# Reshaping a two-helix minibinder against an SRPBCC protein

The target is an SRPBCC family protein from Bacillaceae: MIKVNVSVNINKPHQEIFAYIANFENNPKWQGGMLEATFTSDGPLQKGSTYEQVATFLGKKIYTSFEVIQFEKDHLIKINSVESSFPITVTRIVEPKAAGTKVSAIVEGDASKFFKVAKGLLKAMVKHSVTSDYKRLKKLMGN

The starting binder has 66 residues: MTLEEYKAMLEFFLYQARRMMRIVRREIRETDDPEERRELEAEFQEFANYAEEYERMLREVEAALQ

Predicted structure:
Amino acid sequence: MIKVNVSVNINKPHQEIFAYIANFENNPKWQGGMLEATFTSDGPLQKGSTYEQVATFLGKKIYTSFEVIQFEKDHLIKINSVESSFPITVTRIVEPKAAGTKVSAIVEGDASKFFKVAKGLLKAMVKHSVTSDYKRLKKLMGN
Amino acid sequence: MTLEEYKAMLEFFLYQARRMMRIVRREIRETDDPEERRELEAEFQEFANYAEEYERMLREVEAALQ
Repeated sequence: MIKVNVSVNINKPHQEIFAYIANFENNPKWQGGMLEATFTSDGPLQKGSTYEQVATFLGKKIYTSFEVIQFEKDHLIKINSVESSFPITVTRIVEPKAAGTKVSAIVEGDASKFFKVAKGLLKAMVKHSVTSDYKRLKKLMGN
Repeated sequence: MTLEEYKAMLEFFLYQARRMMRIVRREIRETDDPEERRELEAEFQEFANYAEEYERMLREVEAALQ
């Protein structure tokens, strides 16, 4: 199991940040290697909402579907990959602070199909990628 | 998995470790934040350590294929 935690502080109200990151169709604007992301469920965002994405990882295009498994408006969204050879869970949290908002991400991946010696490299690559994404989100949103 | 397949997999991971070193080296040059630079320098060394480990493993595999 790979687990990566990152956080950034963004000088915007937490509701604004949450709305932006909860719209998964924005993902290509701030996530490196993200080619497209499209909702596949109807109606308002909630637990059970789904989307599909195409991203590059390890030099390959990866097609992944995600489902929202936990949703707390303006606070937390948790998504799970569906039918994936590399199962991933992503938790995103926004927390208002005296100055701006703390935005946190927890990325958990099942690396059981990888050789022992590759798991460390994979974790380091995932950490770098997720860190870069949230730095880009911070820059995009004005801080 | 055959030894040849294992070798190819190690070559792929070595390539990826070296690719990450190039990316992070560029980020080190581009940042003006000393704390970010320090973090990136640690990441660079981590990827370099992985590349060195894969190079060692590849030498062992290549010897076994002789």

The target offers a helical surface, greasy around Leu121, Ala124 and Met125 and more polar toward His128 and Lys135, with Val117 and Ala118 in a neighbouring loop. Both binder helices lie against it.

All structures and outcomes here are computed, and none is measured. Each candidate adds substitutions to the working design, the best so far, and is compared with it.

## M9A, R25A and Y50F

Binder Met9 rests on target Phe115, Arg25 has no lasting contact, and Tyr50 covers target Gly120 and Leu121, hydrogen-bonding to the glycine's backbone. In silico, this candidate looks like a wash.

Ala9 still reaches Phe115, and Phe50 keeps the packing without the hydrogen bond, suggesting that the hydroxyl is dispensable. The starting design stays.

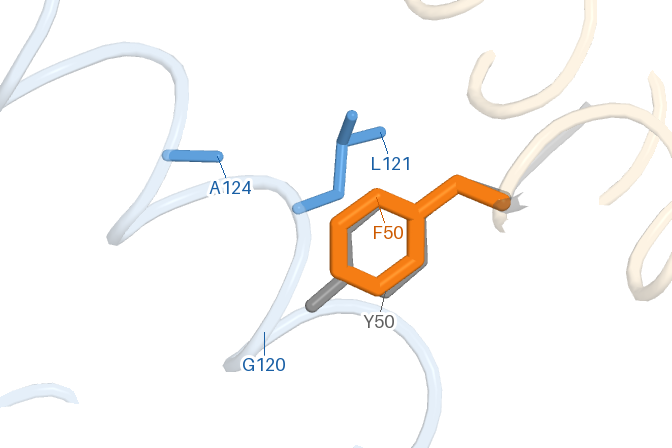
Y50F beside target Gly120, Leu121 and Ala124, with the old side chain gray, the new one orange and target residues blue. Only one of the repeated predictions is pictured each time, with dashes for its possible hydrogen bonds; only those that persist from model to model count as bonds in the text.

## E41L, E43D and Y50M

Binder Glu41 makes no regular contact, Glu43 leans on target His128, and Tyr50 sits as before. Predicted binding goes up, making this the working design.

Asp43 forms a salt bridge with target Lys127, a plausible source of the gain, while Met50 lies on Leu121. Binder Phe12 moves from target Leu58 to Val117, and the Phe115 contacts disappear.

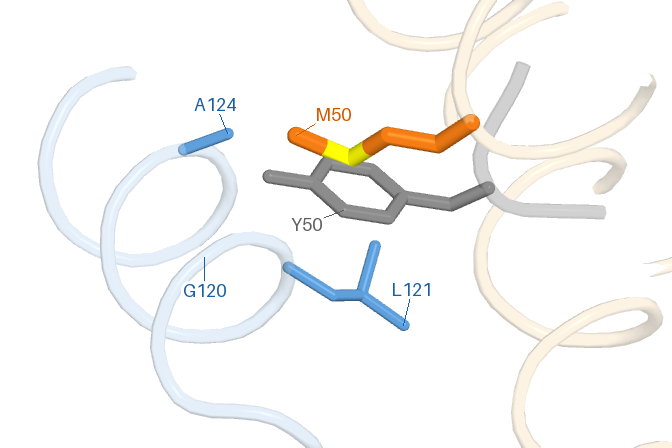
Y50M near target Gly120, Leu121 and Ala124.

## M20S and F47L

Binder Met20 touches target Met125 and His128, while Phe47 spans Leu121, Ala124 and Met125. Binding drops sharply, per the model.

No reliable bound arrangement emerges. Both replacements are smaller, so they probably leave the greasy centre underfilled.

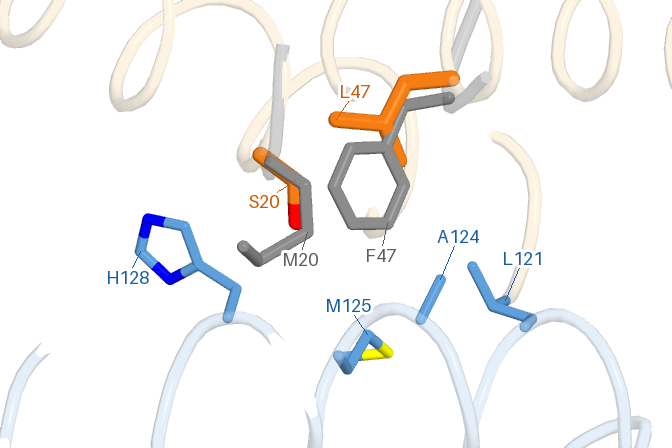
F47L and M20S overlaid on the earlier pose, with target Leu121, Ala124, Met125 and His128.

## F12Y, Q16N and E36G

Binder Phe12 contacts target Val117, Gln16 meets Met125, and Glu36 forms a salt bridge with Lys135. The candidate is predicted to underperform the working design.

Tyr12 and Asn16 keep their partners. Gly36 loses Lys135, although binder Glu39 picks it up. The missing acid may be the cost, along with glycine's tendency to loosen helices.

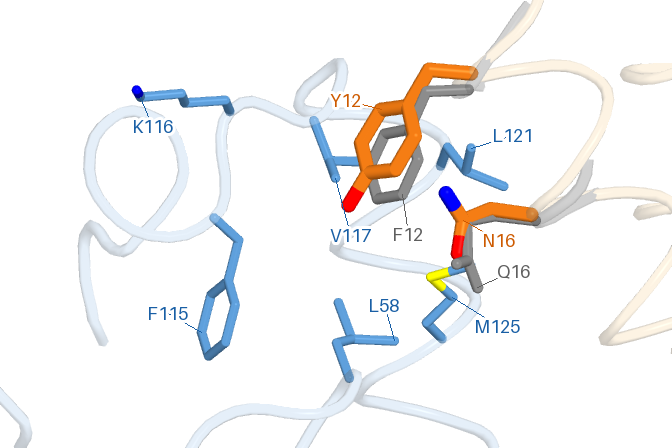
F12Y and Q16N among target residues including Val117 and Met125.

## R19L, F47Q and Y54M

Binder Arg19 grazes target Leu58 and Met125, Tyr54 grazes Ala118 and Leu121, and Phe47 fills the centre. The model expects binding to fall steeply.

It cannot place the binder with confidence. A polar glutamine on the hydrophobic patch is the likeliest culprit.

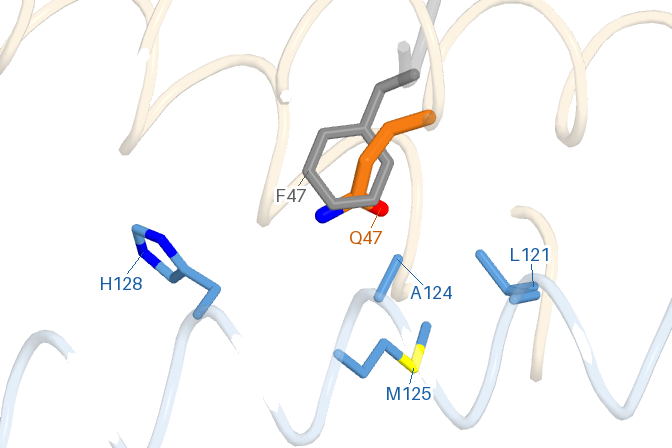
F47Q facing target Leu121, Ala124, Met125 and His128.

## Q16R, E27I and L40Q

Binder Gln16 lies against target Met125, Glu27 hydrogen-bonds to His128, and Leu40 brushes Lys135. Computationally, this looks like a major downgrade.

The docking becomes uncertain. Isoleucine cannot supply that hydrogen bond, and arginine brings charge to a greasy spot, so either could be responsible.

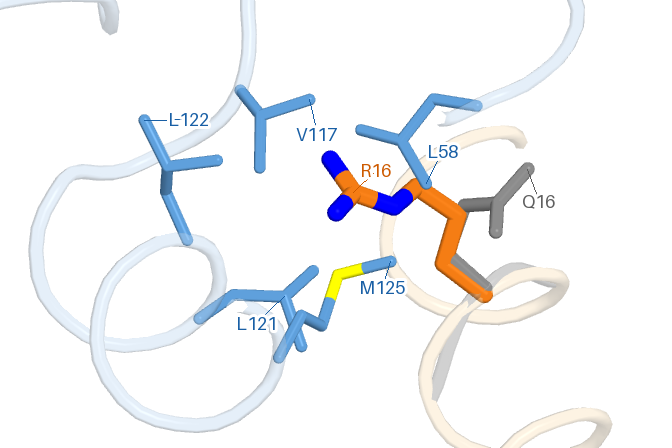
Q16R overlaid on the earlier pose, near target Leu58, Leu121 and Met125.

## F13Q, A17Y and M20E

Binder Phe13 sits on target Val117 and Ala118, Ala17 just reaches Leu121, and Met20 meets Met125 and His128. Predicted binding goes far down.

The model finds no convincing complex. Glutamate is a poor partner for Met125, and tyrosine may crowd the space alanine occupied.

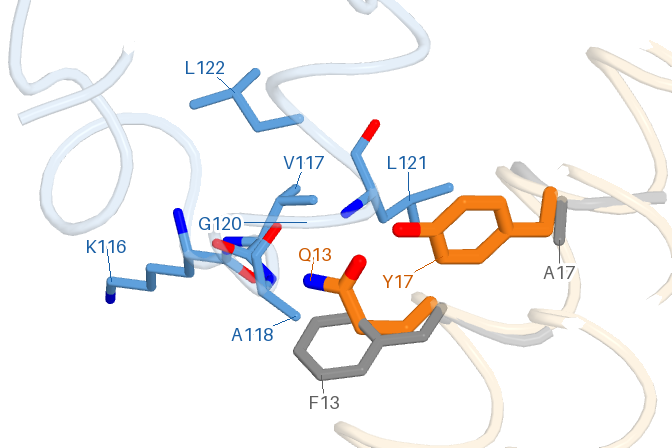
F13Q and A17Y overlaid on the earlier pose, near target Val117, Ala118 and Leu121.

## F12Y and F47M

Binder Phe12 touches target Val117, and Phe47 covers Leu121, Ala124 and Met125. Modelled binding plummets.

The binder has no dependable placement. An earlier candidate stayed docked with Tyr12, so suspicion falls on Met47, which is hydrophobic but lacks a broad, rigid ring.

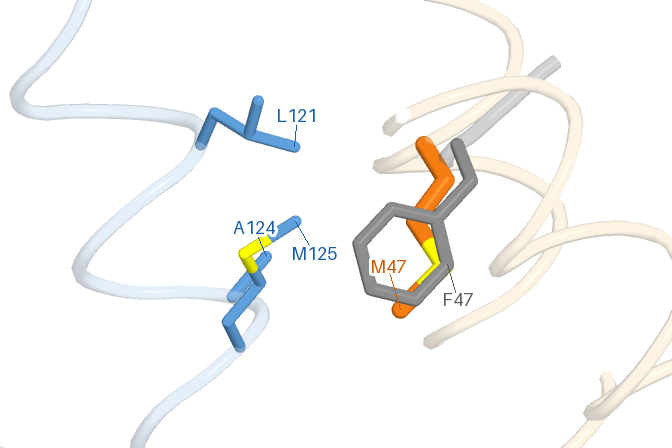
F47M against target Leu121, Ala124 and Met125.

## E36R, E46M and F47L

Binder Glu36 pairs with target Lys135, while Glu46 skims Ala124 next to the central Phe47. In the prediction, this candidate badly trails the working design.

No clear binding mode remains. Leucine again replaces the ring, and arginine may turn attraction to Lys135 into repulsion.

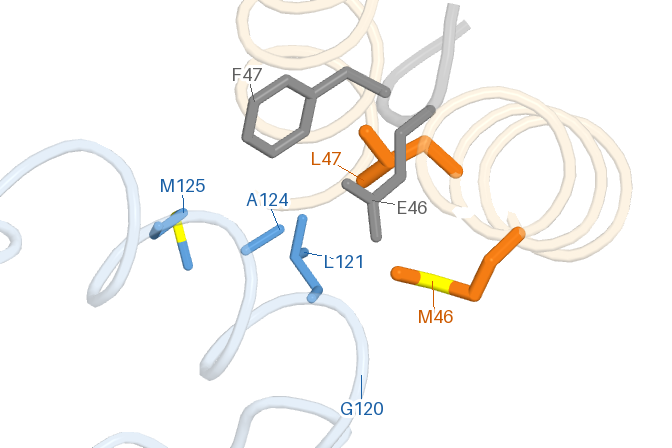
F47L and E46M beside target Gly120, Leu121, Ala124 and Met125.

## Q16W, R19M and E36K

Binder Gln16 contacts target Met125, Arg19 lightly touches Leu58 and Met125, and Glu36 holds Lys135. The model expects much weaker binding.

The complex is left unresolved. Tryptophan may be too bulky here, and Lys36 would put like charges together.

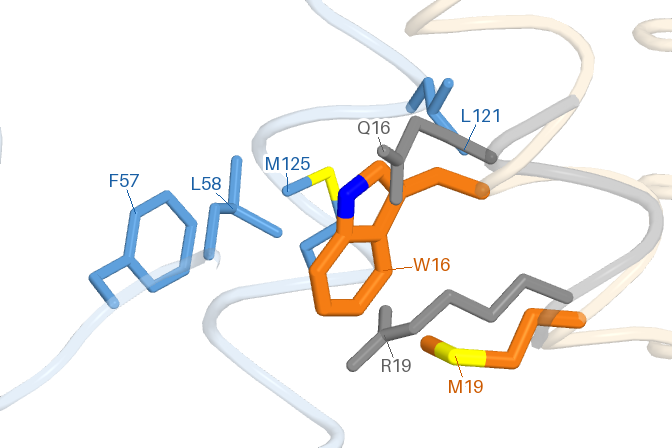
Q16W and R19M near target Phe57, Leu58, Leu121 and Met125.

## F12Y, E36M and F47M

These binder positions meet target Val117, Lys135 and the hydrophobic centre, respectively. In silico, the result is a large step backward.

Again no trustworthy pose appears. The candidate repeats the unfavorable F12Y and F47M pair and also removes an acid, so Met36 cannot be judged separately.

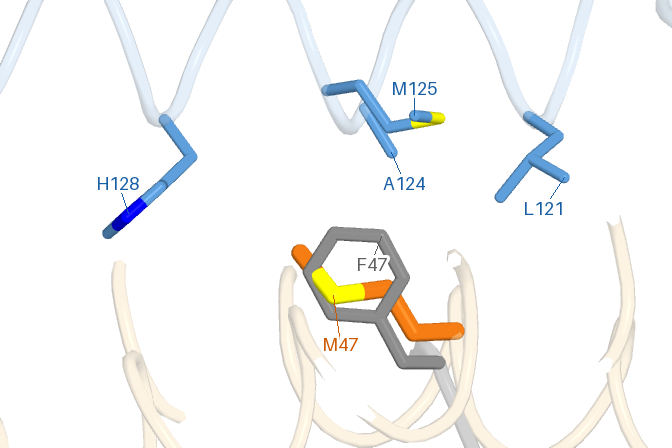
F47M with target Leu121, Ala124, Met125 and His128.

## E36K, M50I and Y54F

Binder Glu36 bridges to target Lys135, Met50 rests on Leu121, and Tyr54 skirts Ala118 and Leu121. Computed binding goes down heavily.

The model cannot settle on an interface. Charge reversal is again a suspect, though branched isoleucine may also fit position 50 poorly.

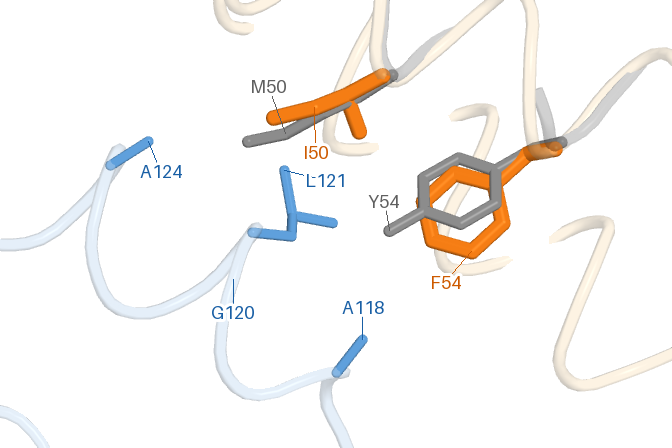
Y54F and M50I overlaid on the earlier pose, with target Ala118, Gly120, Leu121 and Ala124.

## F13Y and E36D

Binder Phe13 lies on target Val117 and Ala118, and Glu36 pairs with Lys135. Binding rises, per the model, and both substitutions carry forward.

Tyr13 and Asp36 keep those contacts. Binder Glu39 also engages Lys135, while Phe12 lets go of Val117. The shorter acid may help both carboxylates share the lysine, but neither substitution is tested alone.

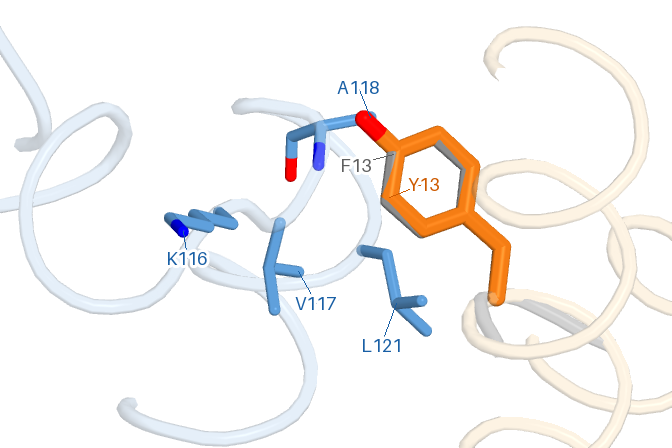
F13Y beside target Lys116, Val117, Ala118 and Leu121.

## M20I and E46R

Binder Met20 lies across target Met125 and His128, and Glu46 is at the edge of Ala124. The candidate is predicted to fall far short of the working design.

Its position on the target is uncertain. Like serine and glutamate, isoleucine may fail to reproduce methionine's long, flexible hydrophobic reach, though Arg46 could share the blame.

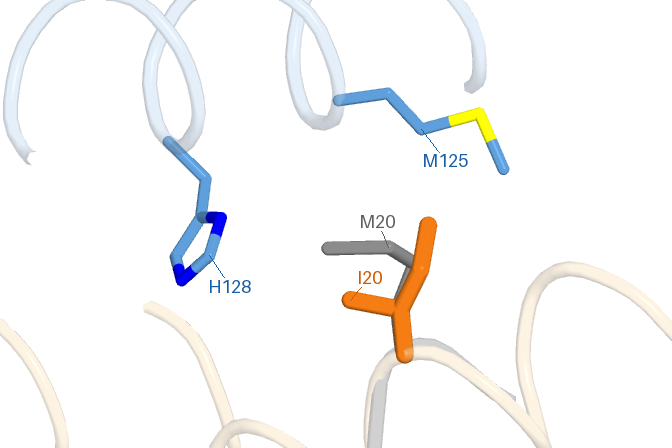
M20I overlaid on the earlier pose, with target Met125 and His128.

## M9A, R25A and E53K

Binder Met9, Arg25 and Glu53 have no persistent target contacts in the working design. The model expects binding to rise, and all three substitutions are kept.

The new residues make no such contacts either, so the interface does not explain the gain. M9A and R25A were earlier part of a neutral candidate, in a different background.

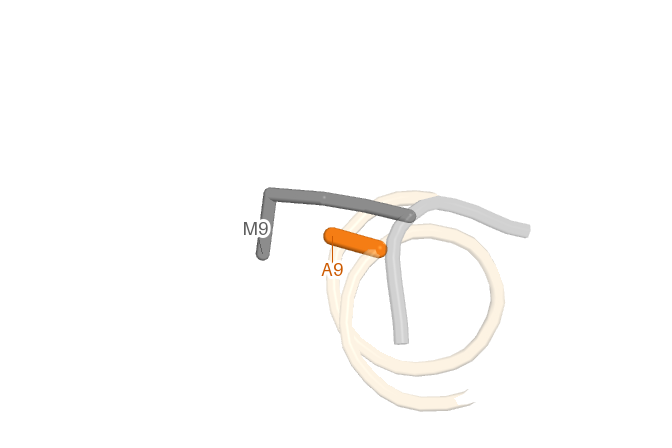
M9A, with no target residue close enough to draw.

## E27K, D36E and E46D

Binder Glu27 hydrogen-bonds to target His128, Asp36 pairs with Lys135, and Glu46 grazes Ala124. On the computer, this looks like a severe downgrade.

Lys27 hydrogen-bonds to both His128 and target Ser132, but Glu36 touches Lys135 without a salt bridge, and Asp46 loses Ala124. Glu36 formed that bridge in earlier designs, so the added positive charge nearby may be disruptive.

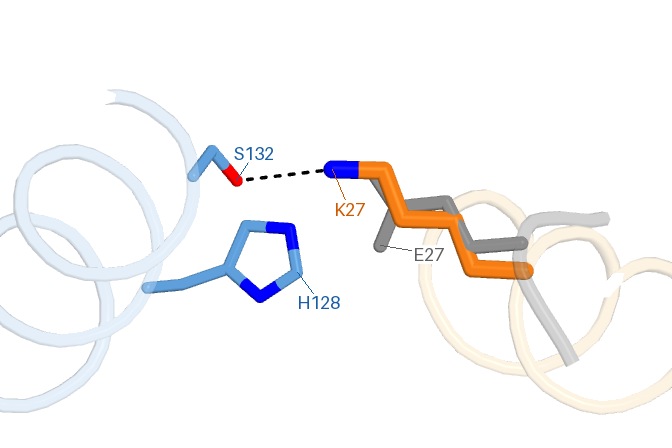
E27K next to target His128 and Ser132.

## Y13Q, E39D and D43R

Binder Tyr13 now covers target Val117, Ala118 and Leu121, while Glu39 and Asp43 pair with Lys135 and Lys127, respectively. Predicted binding stays put, and the working design is unchanged.

Gln13 hydrogen-bonds to the target backbone at Lys116 and Ala118, and Asp39 keeps its bridge. Arg43 bonds to the His128 backbone and touches target Thr131, but approaches the like-charged Lys135. Gains and losses may cancel. Glutamine's fit here suggests that the earlier F13Q candidate suffered from its other substitutions.

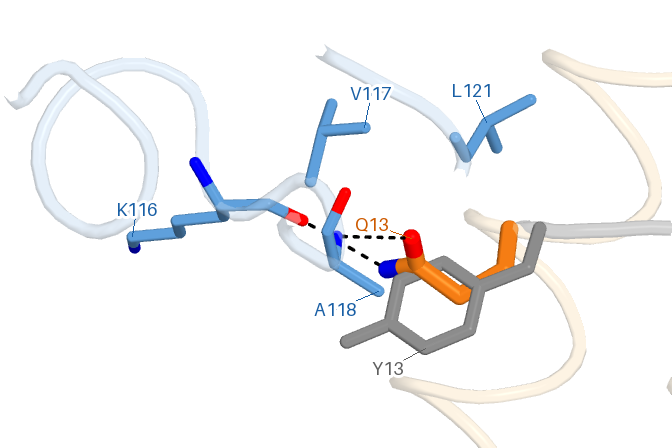
Y13Q beside target Lys116, Val117, Ala118 and Leu121.

## I23L, E35Q and M50F

Binder Ile23 only brushes target His128, Glu35 has no regular partner, and Met50 touches Leu121 and Ala124. Modelled binding rises, and this becomes the working design.

Leu23 settles against His128, Phe50 covers target Gly120 and Leu121, and binder Phe12 regains Val117. Better packing may outweigh the loss of the Asp43 salt bridge and of Tyr13's contact with Leu121.

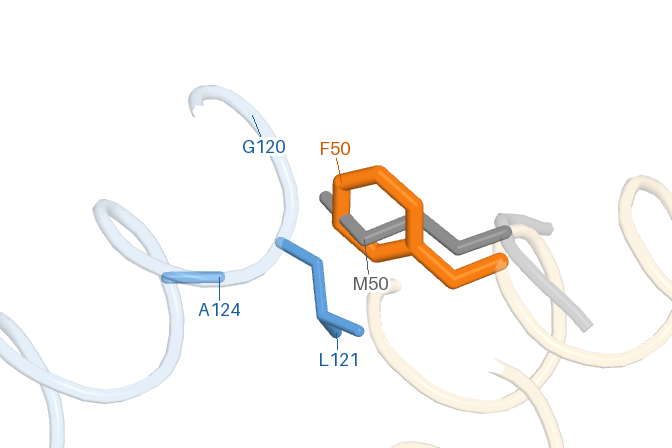
M50F over target Gly120, Leu121 and Ala124.

## What this target wants

That last candidate is the best overall, with a confidently modelled interface and predicted binding far better than the start: MTLEEYKAALEFYLYQARRMMRLVAREIRETDDPQDRRELLADFQEFANFAEKYERMLREVEAALQ

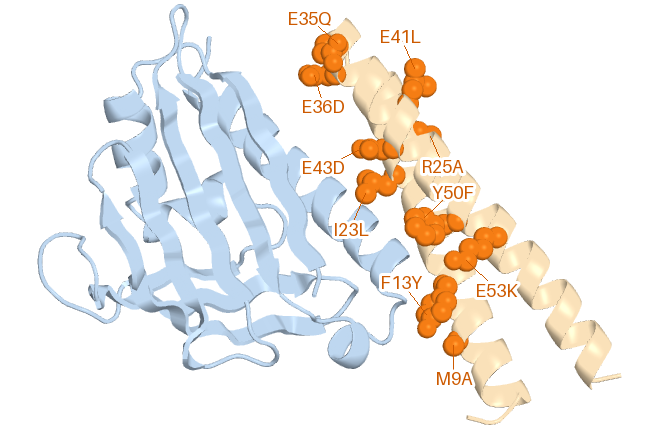
The final complex, with the target pale blue, the binder pale orange and side chains that differ from the start as orange spheres.

The predictions favor a hydrophobic centre built from binder Phe47 on target Leu121, Ala124 and Met125, and binder Met20 on Met125 and His128. Every candidate replacing either fares far worse, although always with other substitutions present.

Around that centre, they favor binder Phe50 on target Gly120 and Leu121, Gln16 on Met125, and Leu23 and Glu27 at His128. Binder Phe12 and Tyr13 suit the Val117 loop, though position 13 can also take a glutamine that bonds to the backbone. Target Lys135 is best met by acids, here binder Asp36 and Glu39.

The predictions argue against shrinking or adding polarity to the centre, putting bulky residues at binder position 16, and placing positive charge at 27 or 36.